The site on this DUF2203 domain-containing bacterial protein posed a problem of mixed chemistry. Nonpolar side chains from a helix and nearby strands and loops lay among glutamates, lysines and arginines, so a partner had to cover greasy surface while accommodating the charges around it. The starting design was a 93-residue minibinder that met the site with two helices.

Target sequence: MPIEHPAPRIFTLDEALSVFPRVTALTDHAVSAAAVVEAQLVAVKESAERRKELEAEYADVVRGWAQDVMRLGCEVKGLWLVDFDNGEGYYCWRYPEERLEYFHDYASGFTGRTKIA

Starting binder: LSPEERRRLRRRFLRREIPKLGREIVILKRIAEYLMEEIIETKRRLRESSDGEERADLRQLLRDLKYLHAMFKGAIETHKEIRQAFIEELRKL

Modelled complex:
């Protein structure tokens, strides 16, 4: 299935915060679906065909999540990591963080993020 | 919360999350391997195809597989970085 790559949106903090509950809902659903597939992958022992089906299913869960998040104007930077471009850097969130409260400039990446004051 | 209680809660969180990240890395590696196998097979099908519509479909599939493979490879690296940072933090608490 084709993956769409819409142009990223530029967010103010207020706009990012208004979209954020939708991002967490999409991510909660995807994490739950992925966890079910992971449990099945751990349990499968003797069927190469079944293992490949489950691996494909896991990849498809991630594809669907990435596509949904990108359609909101966000960028996917990892699992389960979502960036909101604000024109100077990114408001940065990773599941299971409860709030959108971190920022990093374009050069710093996830590990260089700081709390929004 | 007191500073000691804050540290206790943080230790509990880290002790849970570090092994969880380790288990996730194993699964992500399996998915990345699966995607690489699909990339290789898709390239083989392209070498053997002479039908224009089939070739266009296979090229689109290959682009999607490469995107997903890169995403999972990146996720593995990010998971490793976070896990290592958590291990270092736990040592200091």
């Amino acid at each position: 299935m084709p993956i769409e790559h819409p142009a990223p949106r530029i967010f103010t903090l207020d706009e990012a915060l208004s979209v954020f509950p939708r991002v967490t809902a999409l991510t909660d659903h995807a994490v739950s679906a992925a966890a079910v597939v992971e449990a099945q992958l751990v349990a499968v022992k003797e069927s190469a065909e079944r293992r490949k089906e489950l691996e494909a299913e896991y990849a498809d869960v991630v594809r669907g999540w990435a596509q949904d998040v990108m359609r909101l104007g966000c960028e996917v930077k990892g699992l389960w990591l979502v960036d909101f471009d604000n024109g100077e850097g990114y408001y940065c969130w990773r599941y299971p963080e409860e709030r959108l409260e971190y920022f990093h400039d374009y050069a710093s990446g996830f590990t260089g993020r700081t709390k929004i004051a | 919360l007191s500073p000691e209680e804050r540290r206790r809660l943080r230790r509990r969180f880290l002790r849970r999350e570090i092994p969880k990240l380790g288990r996730e890395i194993v699964i992500l590696k399996r998915i990345a391997e699966y995607l690489m196998e699909e990339i290789i097979e898709t390239k083989r099908r392209l070498r053997e195809s002479s039908d224009g519509e089939e070739r266009a479909d296979l090229r689109q599939l290959l682009r999607d597989l490469k995107y997903l493979h890169a995403m999972f490879k990146g996720a593995i690296e990010t998971h490793k970085e976070i896990r290592q940072a958590f291990i270092e933090e736990l040592r200091k608490l």

All structures and effects on binding described here came from computer prediction, not from measurement. Each mutant was made from the best design so far, called the reference, and compared with it. Mutations always refer to the binder.

## Mutant 1: A75W/T78W

In the binder's second helix, A75 rested on target L79 and T78 grazed target L81. Against the target, A75W/T78W made for an essentially unchanged binder in the prediction, and was not kept. W75 spread over target V62, W65, A66 and V76 through L79, while W78 reached target K77, L81 and F110. Binder I27, L68 and M71 each lost a contact, which may have offset the added surface.

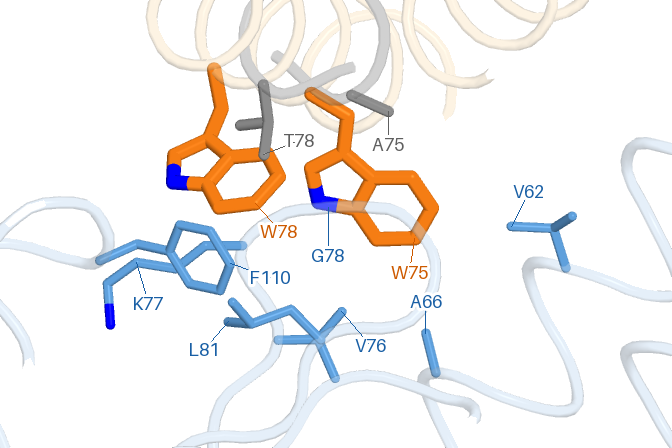
A75W/T78W near target V62, A66, K77, L81 and F110, with old side chains gray, new ones orange and target residues blue. Throughout, dashed lines are the polar contacts of just the one model drawn; the text goes by what most predictions agree on, which may be fewer bonds.

## Mutant 2: L28M/L68F

L28, in the first helix, brushed target L79, and L68, in the second, lay against target I3 and R63. Checked in silico, the pair looked like a downgrade. M28 packed on target L79, but F68 kept only target R63, and binder Y34, Y67 and F72 each lost a contact. The rigid ring may have fitted poorly, although either mutation could have been responsible.

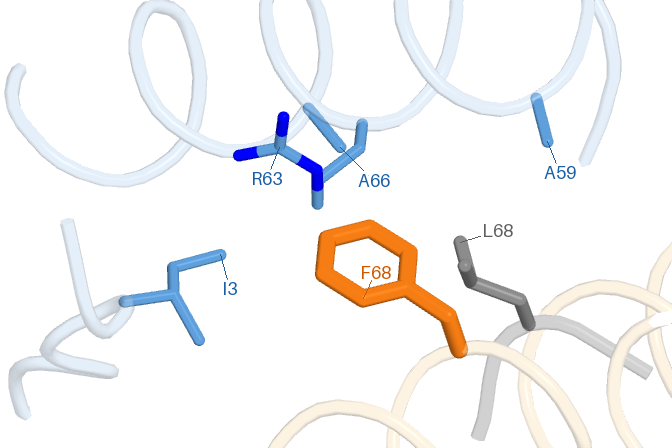
L68F with target I3, A59, R63 and A66.

## Mutant 3: Y34F/E81D

First-helix Y34 covered target E55 and A56, while second-helix E81 hardly reached target T111. The computed verdict was neutral, and the reference stayed. F34 preserved both contacts and added target K52, and D81 remained marginal. The tyrosine hydroxyl therefore seemed dispensable so long as the ring was present.

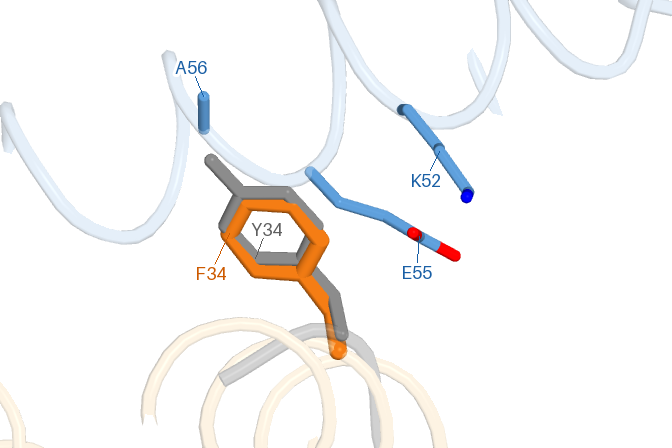
Y34F with target K52, E55 and A56.

## Mutant 4: I31F

I31 sat in the first helix against target helix residues E55, Y58 and A59. I31F made for a far worse predicted binder. The ring reached target L41 but left A59, and binder D64, L68 and M71 all lost packing contacts. Phenylalanine was probably too bulky here, disturbing even the seating of the other helix.

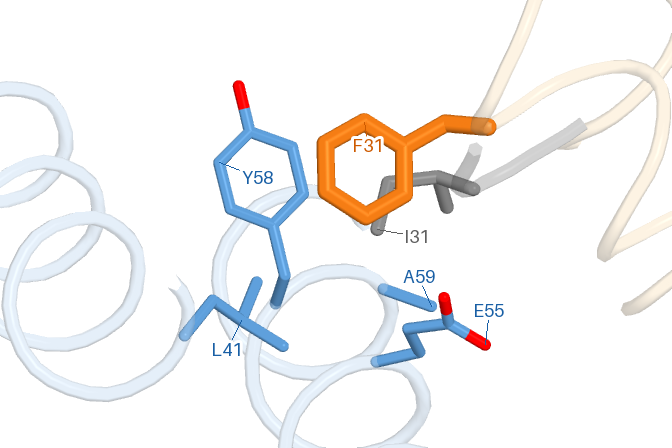
I31F with target L41, E55, Y58 and A59.

## Mutant 5: Y34R/I82Y

Y34 lay on target E55 and A56, and second-helix I82 on target R94 and F110. In silico, this looked like a large downgrade. Y82 added a hydrogen bond to target R94, but R34 only skimmed target E55 despite their opposite charges. The pose shifted, and binder I31 and F72 lost part of their hold on the target helix. Losing the ring at 34 was a plausible cause, though not an isolated one.

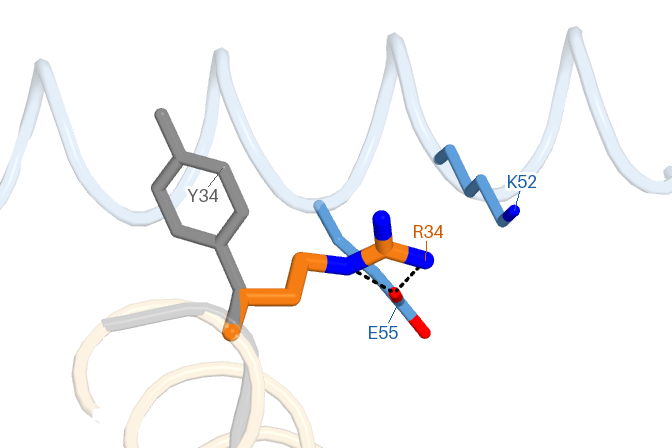
Y34R with target K52 and E55, the old binder laid onto the new pose.

## Mutant 6: Y34H

This time Y34, the partner of target E55 and A56, changed alone. The predicted verdict was a heavy loss. H34 left both residues and made only glancing contact with target R63, while binder Q60, D64 and Y67 lost contacts with the target's N-terminus. A smaller, more polar ring apparently could not replace the six-membered one shared by tyrosine and phenylalanine.

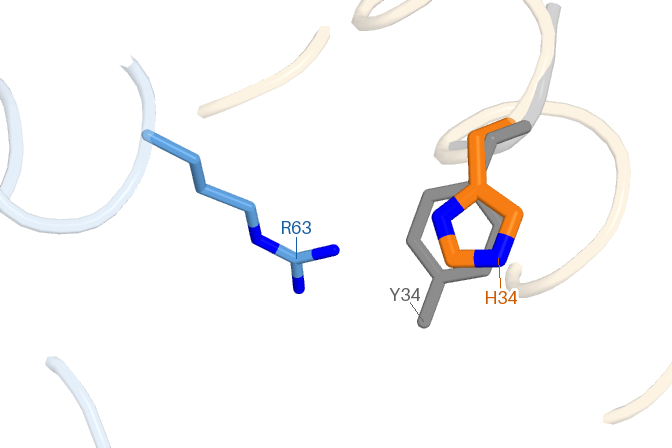
Y34H with target R63, the old binder laid onto the new pose.

## Mutant 7: R30K/D64S

First-helix R30 grazed target L41 and E55. Second-helix D64 packed on target P2 and I3 and hydrogen-bonded to the I3 backbone. The pair left predicted binding about the same and was not adopted. K30 formed a salt bridge with target E55, S64 nearly lost touch with target I3, and the pose shifted, moving binder I31 onto target V62. Gains and losses may have cancelled.

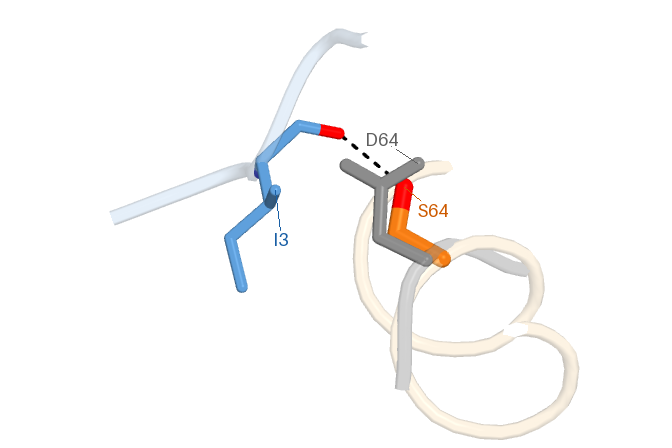
D64S with target I3, the old binder laid onto the new pose.

## Mutant 8: A75M

The methyl group of A75 touched only target L79. Checked in silico, A75M looked like an upgrade, and it became the reference. M75 spanned target V62, G78 and L79, and binder T78 gained a hydrogen bond to the target K77 backbone. A flexible nonpolar chain probably filled space that alanine had left empty. A salt bridge between binder E17 and target R94 also appeared, but it had done so in several unimproved mutants too.

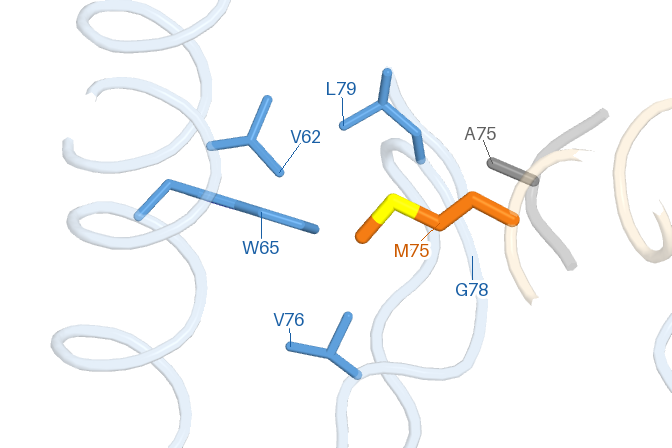
A75M with target V62, W65, V76, G78 and L79.

## Mutant 9: L68F/F86L

In the new reference, second-helix residues L68 and F86 lay on target R63 and F110, respectively. The computed verdict was a loss. F68 gained no new partner, L86 had no lasting contact with the target, and binder Y34 and F72 lost some packing. Leucine may have been too short to reach target F110, but L68F had now featured in two setbacks and could not be cleared.

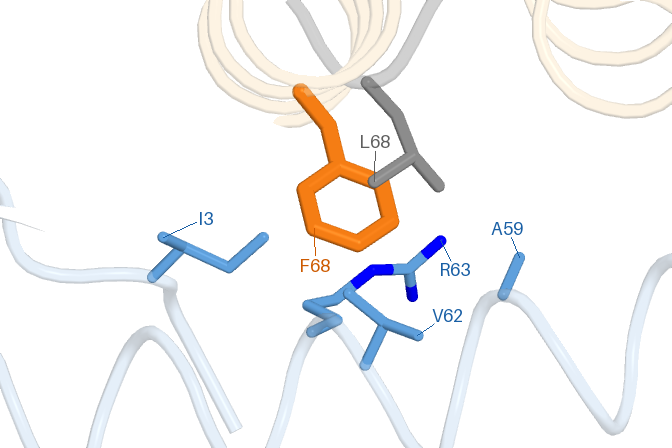
L68F with target I3, A59, V62 and R63.

## Mutant 10: E17Y

E17, in the first helix, formed a salt bridge with target R94. Against the target, E17Y made for a worse binder in the model. Y17 hydrogen-bonded to target R94 and the Y95 backbone and packed on P96. These neutral contacts apparently did not repay the loss of a charge pair.

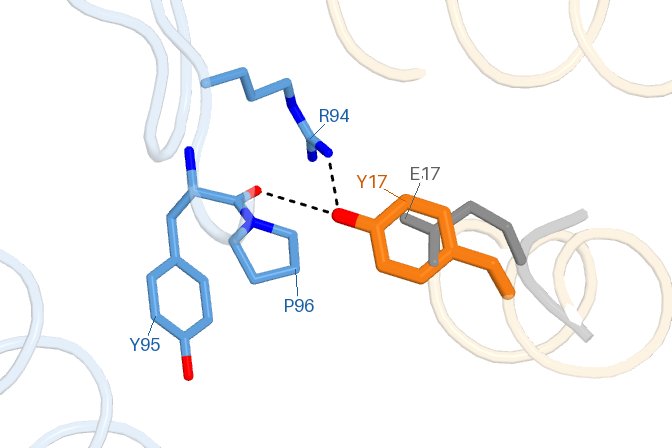
E17Y with target R94, Y95 and P96.

## Mutant 11: F72L

F72, in the second helix, covered target Y58, A59 and V62. In silico, F72L looked like a downgrade. L72 retained only a faint contact with target V62, and binder T78 came off target G78. Leucine was nonpolar too, but seemingly lacked the reach and flat face to cover this patch.

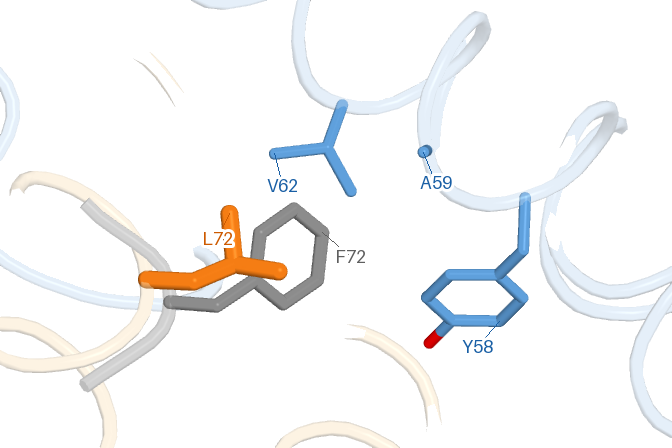
F72L with target Y58, A59 and V62.

## Mutant 12: L21Y/E38D

Both positions lay in the first helix, where L21 brushed target R94 and binder E38 had no persistent contact in this reference. The predicted verdict was a loss. Neither new side chain engaged the target any further, so their own contacts did not explain it. Elsewhere, binder E17 lost its salt bridge, Y34 and F72 lost some packing, and binder E24 came near the like charge of target E38.

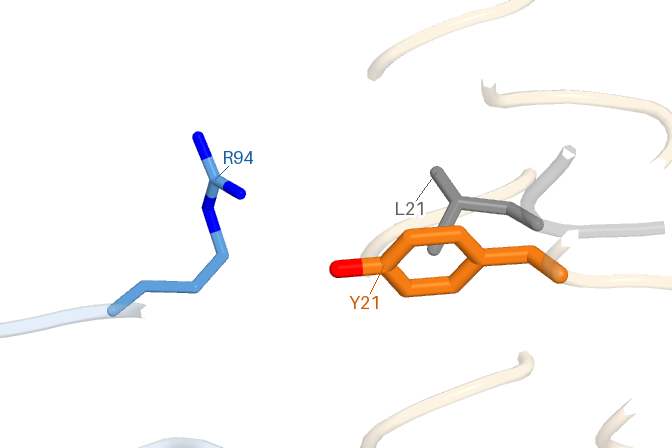
L21Y with target R94.

## Mutant 13: I31L/I82Y

I31 packed against target E55, Y58 and A59, and I82 against target F110. The pair made for a worse predicted binder. Y82 added target L81, but L31 lost target A59, as phenylalanine had, and binder F72 left target Y58. Moving the branch point outward at 31 may have spoiled a close fit, although I82Y, present in an earlier loss, could also have contributed.

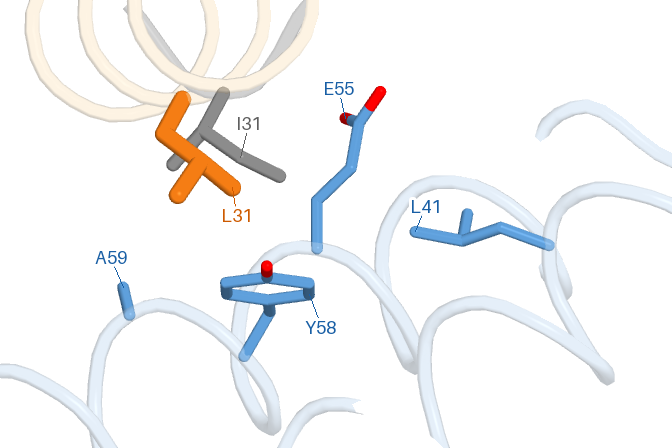
I31L with target L41, E55, Y58 and A59.

## Mutant 14: Y67I/M75D

Second-helix Y67 rested on target I3 and H5, and M75 on target V62, G78 and L79. Checked in silico, this looked like a severe downgrade. I67 lost target H5. D75 gave up target V62 and G78 for a hydrogen bond to the L79 backbone and a salt bridge with R94, which binder E17 lost. Stripping water from a carboxylate in this nonpolar spot was probably costly, though Y67I may have shared the blame.

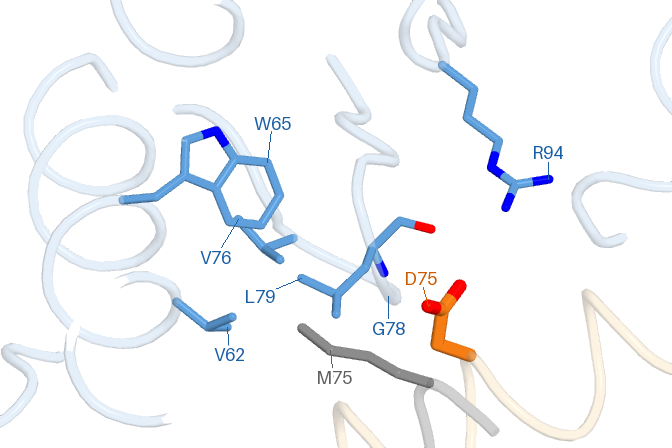
M75D with target V62, W65, V76, G78, L79 and R94.

## Mutant 15: Q60L/M75Q

Q60, in the second helix, just touched target P2, while M75 spanned target V62, G78 and L79. The computed verdict was a loss. L60 remained peripheral. Q75 kept target G78 and L79 and hydrogen-bonded to the L79 backbone, but lost V62, and the binder's E17 salt bridge went too. Although not tested alone, this second polar replacement also suggested that position 75 favored nonpolar packing.

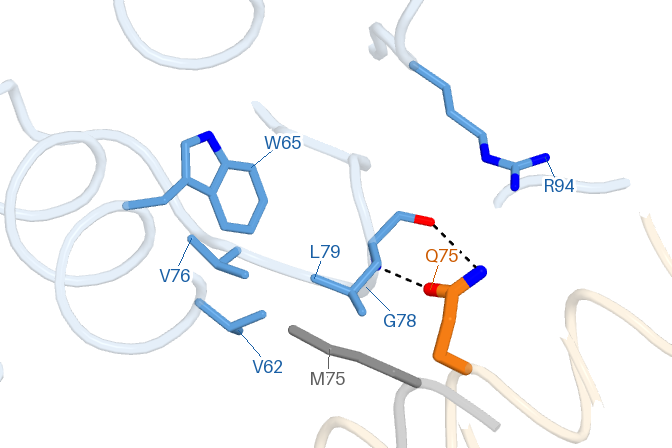
M75Q with target V62, W65, V76, G78, L79 and R94.

## Mutant 16: F72L/A85T

F72 lay across target Y58, A59 and V62, and A85, further along the same helix, touched target T111. Against the target, the pair made for a worse binder in the prediction. T85 simply kept the contact alanine had made, and L72 again only skimmed target V62. Since F72L had been unfavorable alone, it was the likely cause here.

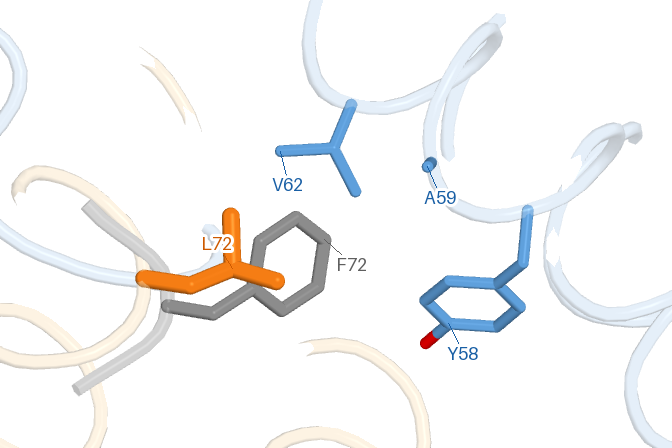
F72L with target Y58, A59 and V62.

## Mutant 17: F72Y/H79K

F72 covered target Y58, A59 and V62, while second-helix H79 packed on target L79 and hydrogen-bonded to its backbone. In silico, this looked like a major downgrade. Y72 lost target Y58, and K79 kept the histidine's contacts but brought a positive charge near target R94. A poorly accommodated hydroxyl, charge repulsion or both could have accounted for it.

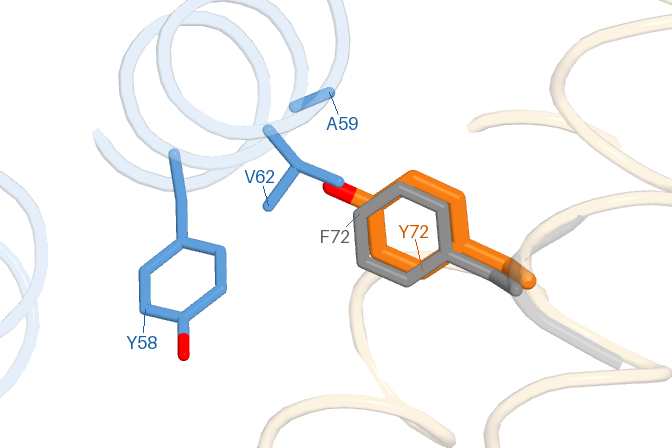
F72Y with target Y58, A59 and V62.

## Mutant 18: K20R/I31V

In the first helix, K20 had no regular target partner, and I31 packed on target E55, Y58 and A59. The predicted verdict was a gain, and both mutations were kept. V31 held all three contacts, and R20 packed on target Y95 despite lying near the like-charged R94. Binder F13 reached target P96 and binder E24 hydrogen-bonded to target W80, while binder H79 lost its backbone hydrogen bond. Valine may have let the helix settle while arginine extended the interface, but their contributions were not separated.

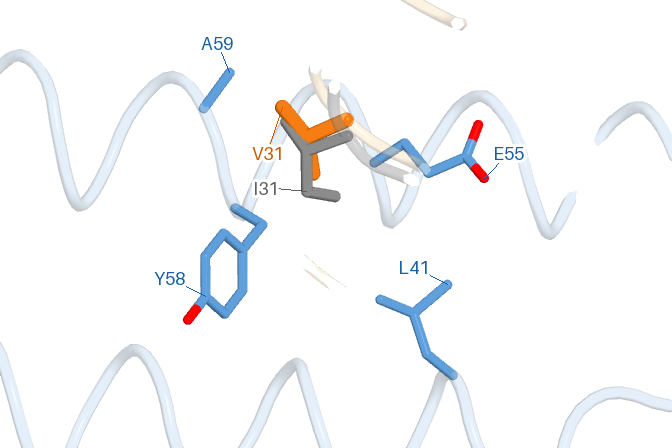
I31V with target L41, E55, Y58 and A59.

## What the target favored

The best design carried K20R/I31V/A75M. It was predicted to bind far better than the start, with a confidently modelled interface.

Final binder: LSPEERRRLRRRFLRREIPRLGREIVILKRVAEYLMEEIIETKRRLRESSDGEERADLRQLLRDLKYLHAMFKGMIETHKEIRQAFIEELRKL

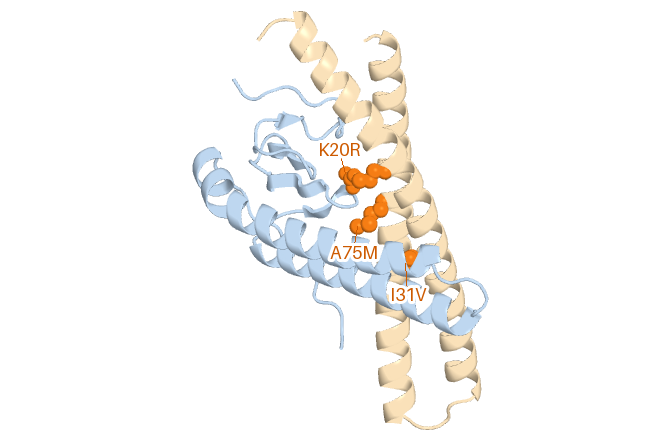
The final complex, with the target pale blue, the binder pale orange and side chains that differ from the start as orange spheres.

The predictions favored close nonpolar packing along the target helix from E55 to V62 and onto target G78 and L79. On the binder, that meant a compact, beta-branched residue at 31, tyrosine or phenylalanine at 34, phenylalanine at 72 and methionine at 75. Methionine was the only mutation to bring a predicted gain alone, whereas tryptophan there, paired with T78W, brought none.

Around that core, the models preferred glutamate at binder position 17, opposite target R94, and accepted arginine at 20 against target Y95. Binder D64, Y67 and L68 held the target's N-terminus, and binder I82 and F86 covered target F110. These were reasonable to retain, though none was changed alone.

The predictions argued against phenylalanine at 31, histidine at 34, leucine at 72 and tyrosine at 17. Less certainly, because the mutations came in pairs, they disfavored leucine at 31, arginine at 34, phenylalanine at 68, polar residues at 75, tyrosine at 82 and the F72Y/H79K combination. Extra hydrogen bonds and salt bridges did not rescue mutants that gave up the central packing.